Side-chain swaps in a nanobody against a DUF2849 domain-containing protein

Target, a DUF2849 domain-containing protein from Emcibacteraceae: MSEKQIITANHLQNGLNVYYVESADSVTWDQDSAAASQFDKEEIEEALHRAAESEKNNVVVGIYAIAADDDSAREKIRAQGPSIKYGHEVN

Starting nanobody (numbered sequentially, not by an antibody scheme): EVQLVESGGGLVQPGGSLRLSCTTSTSISNDYILGWYRQAPGKQRELVASILSGGSTYYADSMKGRFTISRDNARNTVFLEMNNLTTEDTAVYYCNALVLTAGGPSPSYWGQGTQVTVSS

Structure prediction before any mutation:
């Protein structure tokens, strides 16, 4: 069981799942969940507050926290992006 | 699970207009983030317009003033009105719905796409 959480959202400009990455002087959103910044339980609420600026600026929508090793079916479906799950092959 | 079906694409001359429609299989609610995206050959999919969860509209900069997104909840339909079209608007246009829930977004749903071709 991971004690760490990461922050995820949907990138408005391309419709893909992205993950919150912060450094000393910048914030980015990366498609690779392995790049995501990790937060303790004590840190996560303030981190969500900082990440909310990206939603106010229309960079992302639907910001929320997940366990760093979250493997739920909900997250797997969301992480796949545009797909053929409705009976058609797209790629 | 939400199914989306686009229609209204086709061939149009430069300077022309088209109206795209997207019918959803479920009622549209304020918890949906609705959008139109497009993908031209060899390019990445890009946002055209969205209706955000508060009902406000958002347009990519290159689309402002030419394109209008709207919805008709009674008909479960999202529209994209496109005016002053140029050859650079040639693409497959996709309807998207992101269904928000408490604690974050549900999976997004995409339509099959409708081809828009702007050619003289």
């Amino acid at each position: 069981m991971s004690e760490k959480q990461i922050i995820t959202a949907n990138h408005l400009q391309n419709g893909l799942n992205v993950y919150y990455v912060e450094s000393a002087d910048s914030v980015t959103w990366d498609q690779d969940s392995a790049a995501a910044s990790q937060f303790d339980k004590e840190e996560i609420e303030e981190a969500l507050h900082r990440a909310a600026e990206s939603e106010k600026n229309n960079v992302v929508v639907g910001i929320y926290a997940i366990a760093a090793d979250d493997d739920s079916a909900r997250e797997k479906i969301r992480a796949q992006g545009p797909s053929i799950k409705y009976g058609h092959e797209v790629n | 699970e939400v199914q989306l079906v686009e229609s209204g694409g086709g061939l149009v001359q430069p300077g022309g207009s088209l109206r795209l429609s997207c019918t959803t299989s479920t009622s549209i609610s304020n918890d949906y983030i609705l959008g139109w995206y497009r993908q031209a050959p060899g390019k990445q999919r890009e946002l055209v317009a969205s209706i955000l969860s508060g009902g406000s509209t958002y347009y990519a900069d290159s689309m402002k003033g030419r394109f209008t997104i709207s919805r008709d909840n009674a008909r479960n339909t999202v529209f994209l009105e496109m005016n002053n079209l140029t050859t650079e608007d040639t693409a497959v246009y996709y309807c998207n719905a992101l269904v928000l829930t408490a604690g974050g977004p549900s999976p997004s749903y995409w339509g099959q796409g409708t081809q828009v071709t702007v050619s003289s």

All structures and binding changes described here were computed, and none was checked by measurement.

1. Y58N/T101K/S108I greatly reduced predicted binding relative to the starting design, the first template. Binder Y58 in CDR2 had rested against target L12 and N58 and hydrogen-bonded to target Q13, while the two CDR3 residues had made little or no contact. The mutant could not be placed reliably on the target. Asparagine lacks the reach and surface of a tyrosine ring, which may explain the loss, although the other swaps could have contributed.

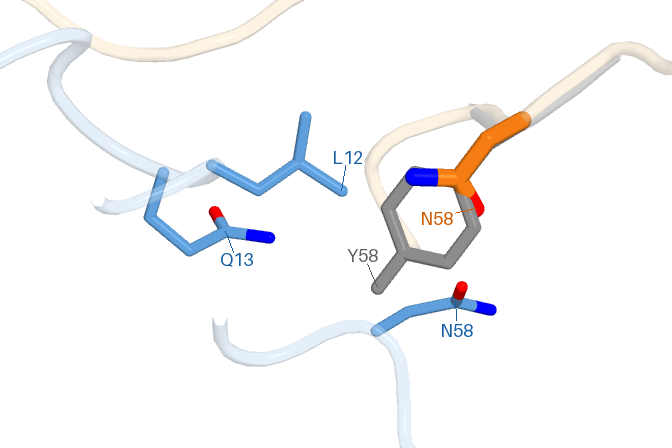
Y58N laid onto the template's pose near target L12, Q13 and N58, with the old side chain gray, the new one orange and target residues blue. Dashes in these pictures mark polar contacts in a single prediction; the description keeps to bonds found in a majority of the models.

2. With L98S/P105Y/P107N, predicted affinity was far lower and the binding mode became uncertain. In the template's CDR3, L98 had lain against target N10 and V61, P105 had touched target Y64 and made a backbone hydrogen bond to target R74, and P107 had grazed target R74 and R78. Serine offers little nonpolar surface to a valine, and removing two prolines may also have loosened the loop.

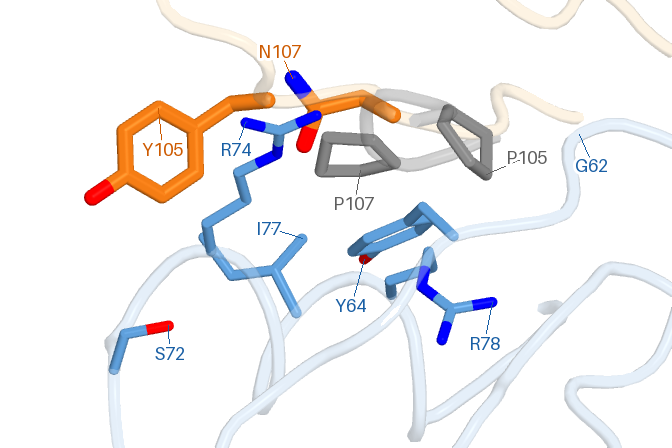
P105Y and P107N overlaid on the template's pose, with target G62, Y64, S72, R74, I77 and R78.

3. S50N/L98F/Y109D was predicted to destabilize the complex severely. Binder S50 had only brushed target L12, and binder Y109 had no lasting contact, so L98 was the main interface residue changed. No dependable pose emerged. Phenylalanine is hydrophobic like leucine, but its broad, rigid ring may have fitted poorly beside target N10 and V61.

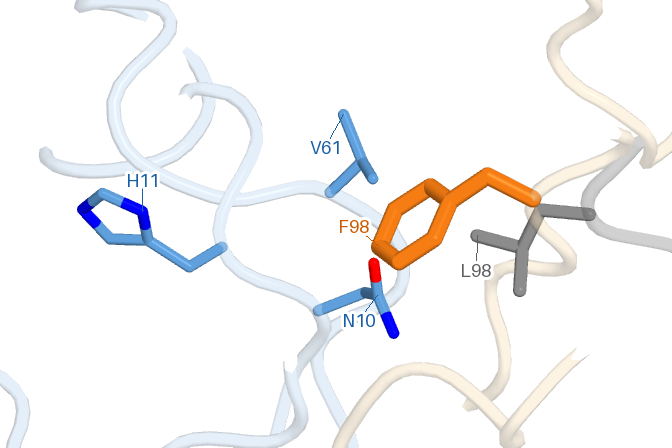
L98F superimposed on the template's pose beside target N10, H11 and V61.

4. The modelled interface deteriorated sharply with Y58G/L98F/S108V, again leaving the nanobody's position unresolved. Glycine removed the side chain that had met target L12, Q13 and N58, and the ring at binder position 98 was again next to target N10 and V61 in sequence of contacts inherited from leucine, though whether it could keep them was unclear. Binder S108 had made no steady contact. Either of the first two swaps was a plausible cause.

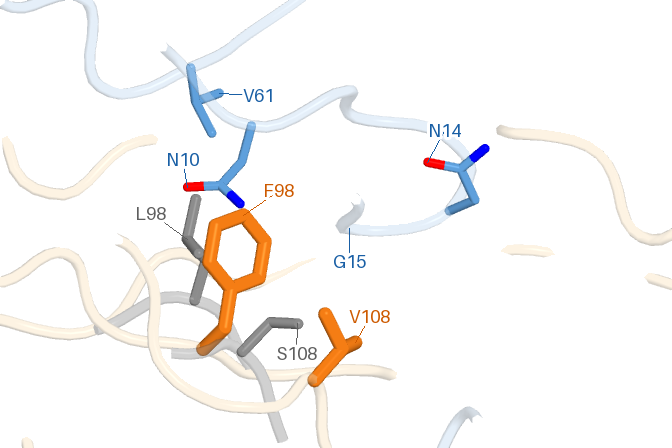
L98F and S108V with target N10, N14, G15 and V61.

5. G103Y/P105D/S106E, all in CDR3, was expected to hurt binding badly. Binder G103 had been free of steady contact, P105 had met target Y64 and R74, and S106 had skimmed target R74 and R78. Acidic side chains might seem suited to those arginines, but the mutant had no trustworthy pose in which to show a salt bridge. Losing both a flexible glycine and a rigid proline may have changed the loop's shape.

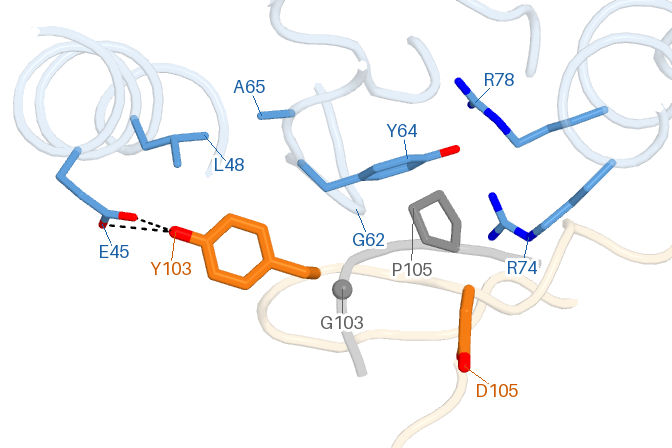
G103Y and P105D with target E45, L48, G62, Y64, A65, R74 and R78.

6. Predicted binding fell steeply for S50H/Y58D/P105G, and no clear docking arrangement remained. The swaps removed the tyrosine ring from target L12 and N58 and the proline ring from target Y64. They also put a larger histidine where serine had just reached target L12. Lost nonpolar contact at two separate sites was a reasonable, unproven explanation.

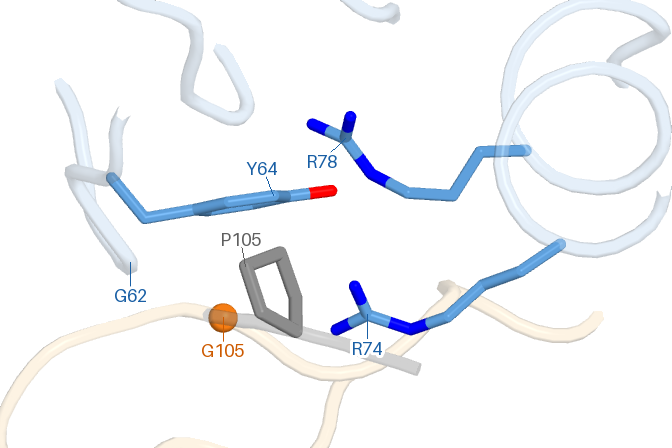
P105G with target G62, Y64, R74 and R78.

7. L52H/Y58R/S108I gave much lower predicted affinity. Binder L52 and Y58, both in CDR2, had shared the side chain of target L12, while binder S108 had contributed no steady contact. The mutant's placement was unreliable. Histidine and arginine are probably poorer partners for a leucine, and the result suggested that length alone could not replace the tyrosine.

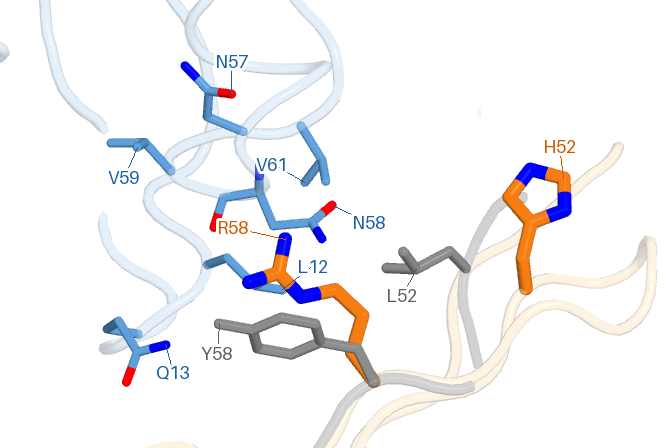
Y58R and L52H laid onto the template's pose, with target L12, Q13, N57, N58, V59 and V61.

8. I33L/S106T was predicted to destabilize the complex strongly. Binder I33 in CDR1 had leaned on target V61, and binder S106 had lightly touched target R74 and R78. Both swaps were conservative, yet no credible pose was found. The contacts did not explain so large an effect.

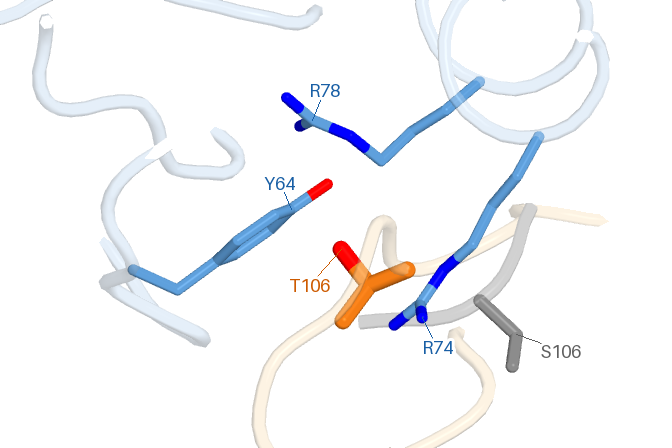
S106T overlaid on the template's pose near target Y64, R74 and R78.

9. L98I/G104S/S106G improved predicted binding and became the template. Binder I98 kept the leucine's contacts with target N10 and V61 and added target G62. S104 lost the glycine's faint contact with target Y64, while G106 grazed that tyrosine instead of the arginines. The pose shifted, and binder L52 and P105 lost their close contacts with target L12 and Y64, respectively. Isoleucine branches nearer the backbone and may have fitted this surface better, but its effect could not be separated from the other loop changes.

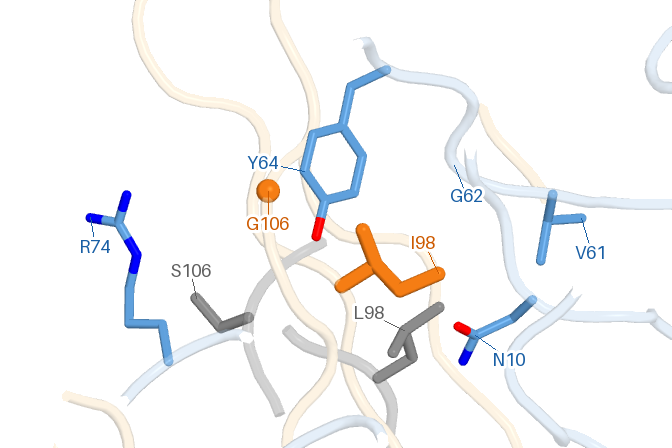
L98I and S106G with target N10, V61, G62, Y64 and R74.

10. The modelled interface improved with D31I/L52Y/T101R, and all three swaps were carried forward. Binder position 31 made no steady contact before or after. Y52 brushed target E55 and V61, where leucine had brushed target L12, N58 and V61. Binder R101, replacing a threonine with no lasting contact, came near the like charge of target R74. The gain more likely arose from a shift in pose, in which binder Y32 in CDR1 settled against target E55 and G62 and hydrogen-bonded to E55. Binder Y58 meanwhile lost its hydrogen bond to target Q13.

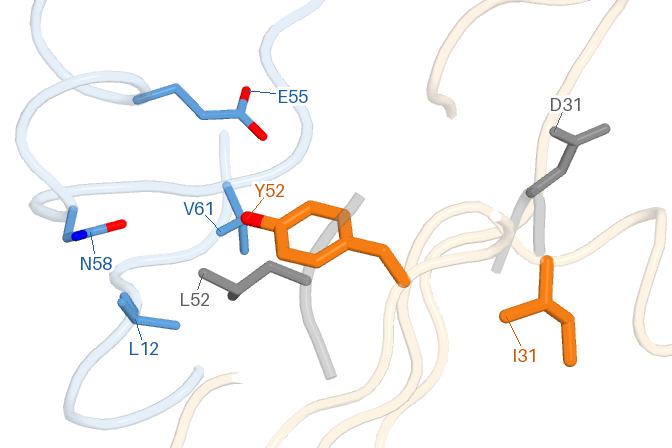
L52Y and D31I with target L12, E55, N58 and V61.

11. Y32P/Y52E/Y109F greatly reduced predicted binding and left the pose undetermined. Proline could supply neither the hydroxyl that binder Y32 had offered target E55 nor its reach to target G62. Glutamate at binder position 52 put a negative charge where tyrosine had approached target E55, which may have added repulsion. Binder Y109 had only skimmed target R74.

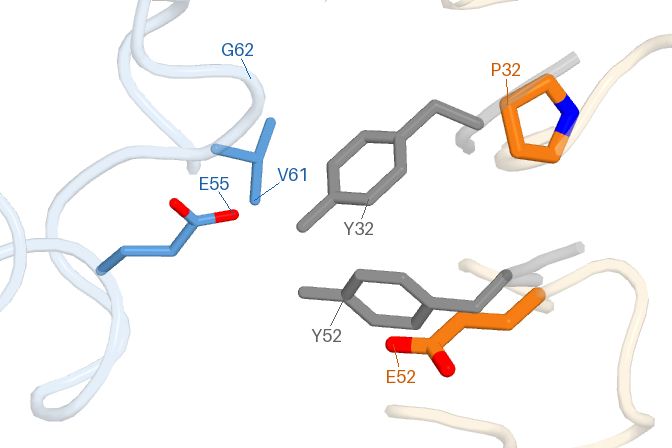
Y32P and Y52E with target E55, V61 and G62.

12. For P105F/G106S/S108G, predicted affinity was far lower. Binder F105 still lay against target G62, as the proline now did in the template, and position 106 still grazed target Y64. However, binder S108 had by this stage formed a hydrogen bond to target N10, which glycine reduced to a faint contact. The pose moved and binder I98 lost target G62. The missing hydroxyl and an altered loop shape were both possible causes.

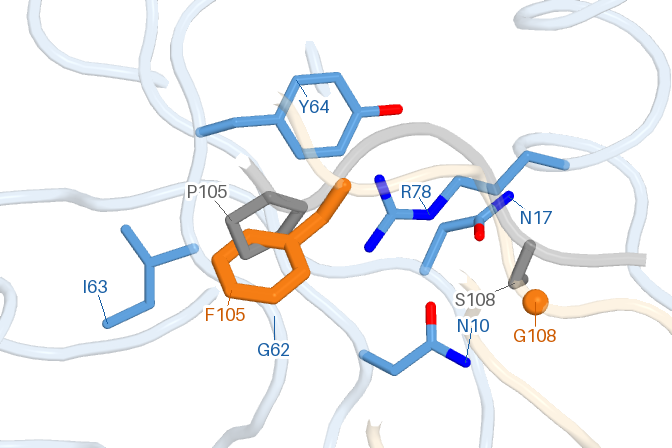
P105F and S108G with target N10, N17, G62, I63, Y64 and R78.

13. I33A/G103R was expected to help binding and was adopted as the template. Alanine kept only a trace of the isoleucine's contact with target V61, but binder Y52 now sat firmly against that valine. Binder position 103 had no steady contact as glycine or arginine. The smaller residue at 33 may have made room for the tyrosine, room that the leucine tried there on an earlier template would not have offered. An indirect effect of R103 remained possible.

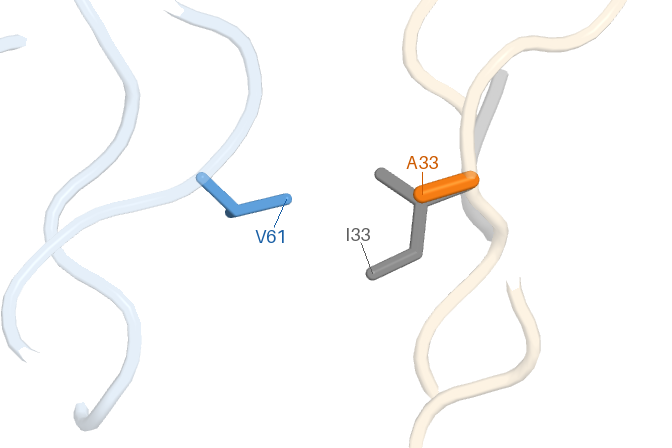
I33A beside target V61.

14. The modelled interface deteriorated markedly with R101S/P105W/P107G. Binder S101 lost the arginine's light touch on target Y64, W105 failed to keep the proline's contact with target G62, and G107 grazed target Y64 much as proline had. In the shifted pose, binder L100 reached target G62, but I98 lost it and binder N96 lost its hydrogen bond to target N10. The prolines may have held CDR3 in a shape that supported those contacts.

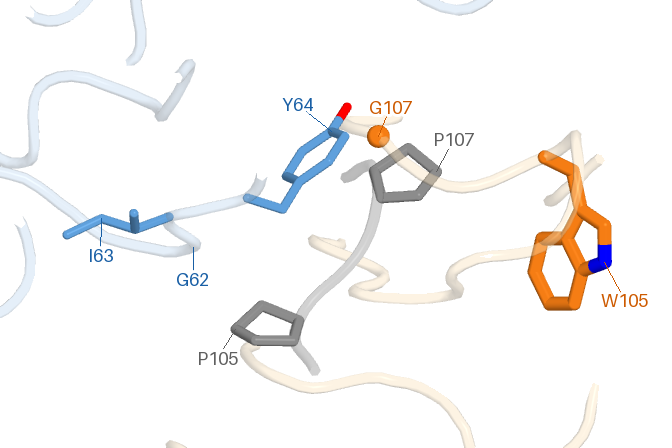
P107G and P105W with target G62, I63 and Y64.

15. Y32R/Y52L/P105M was expected to hurt binding severely, and the mutant could not be positioned with confidence. In the template, binder Y32 had spanned target E55, V61 and G62, with Y52 also on V61 and P105 on G62. Arginine could in principle pair with target E55, but all three swaps replaced rings with more flexible chains, which may have covered this patch less well.

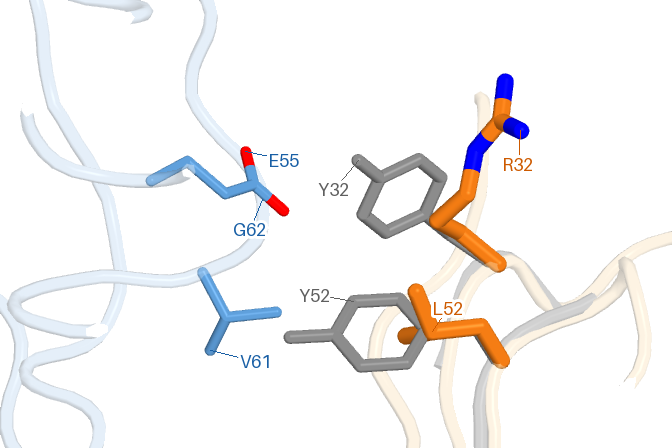
Y32R and Y52L superimposed on the template's pose, with target E55, V61 and G62.

16. Y32I/P107R lowered predicted affinity by a wide margin. Binder I32 lost the tyrosine's hydrogen bond and contact with target E55 and only brushed target V61 and G62. Where proline had grazed target Y64, binder R107 approached the like charge of target R78. As the pose shifted, binder A33 and L100 gained contacts with target V61 and Y64, respectively, and binder Y52 hydrogen-bonded to target N58. These apparently did not offset the losses, which included binder Y37's contact with target G15 and the hydrogen bonds from binder L47 to target Q13 and binder N96 to target N10.

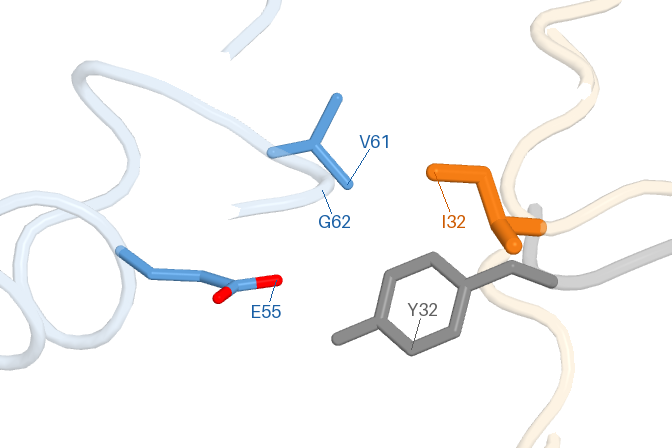
Y32I with target E55, V61 and G62.

The best design was mutant 13, carrying D31I/I33A/L52Y/L98I/T101R/G103R/G104S/S106G. Its interface was confidently modelled, and its predicted binding was far better than that of the starting design.

Final sequence: EVQLVESGGGLVQPGGSLRLSCTTSTSISNIYALGWYRQAPGKQRELVASIYSGGSTYYADSMKGRFTISRDNARNTVFLEMNNLTTEDTAVYYCNAIVLRARSPGPSYWGQGTQVTVSS

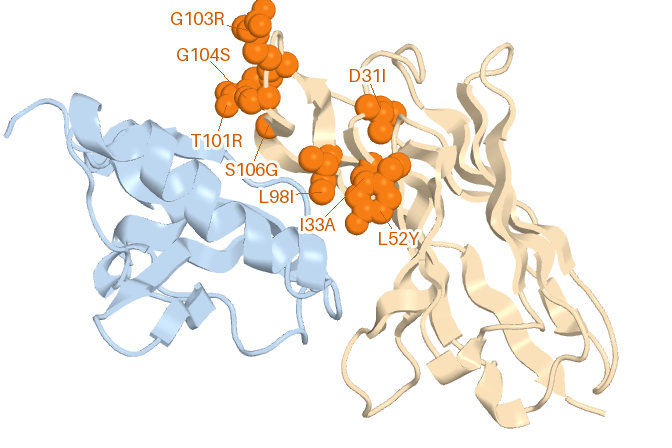
The final complex, with the target pale blue, the binder pale orange and the side chains that differ from the start as orange spheres.

The predictions favor a binder that covers two regions of this target. The target's L12 to G15 stretch was held largely by the framework. Binder Y37 and R45 hydrogen-bonded to the backbone of target L12 and N14, respectively, L47 paired backbone to backbone with target Q13, and W110 lay against target G15. These positions were never swapped. Beside them, the predictions favor keeping tyrosine at binder position 58, against target L12 and N58.

In the second region, target V61 and G62 were best served by nonpolar surfaces of suitable shape: tyrosine at binder position 52 with a small neighbor at 33, isoleucine at 98 and proline at 105. Tyrosine at binder position 32 suited this patch because it combined a ring with a hydrogen bond to target E55. Small polar side chains at binder positions 96 and 108 supplied hydrogen bonds to target N10.

The predictions argue against replacing binder Y32, Y58 or P105, putting serine or phenylalanine at 98, or removing the hydroxyl at 108. An acid at binder position 52, near target E55, and an arginine at 107, near target R78, also accompanied large predicted losses, although binder R101 was tolerated near target R74. Every mutant combined several swaps, so these preferences remain inferences about individual positions.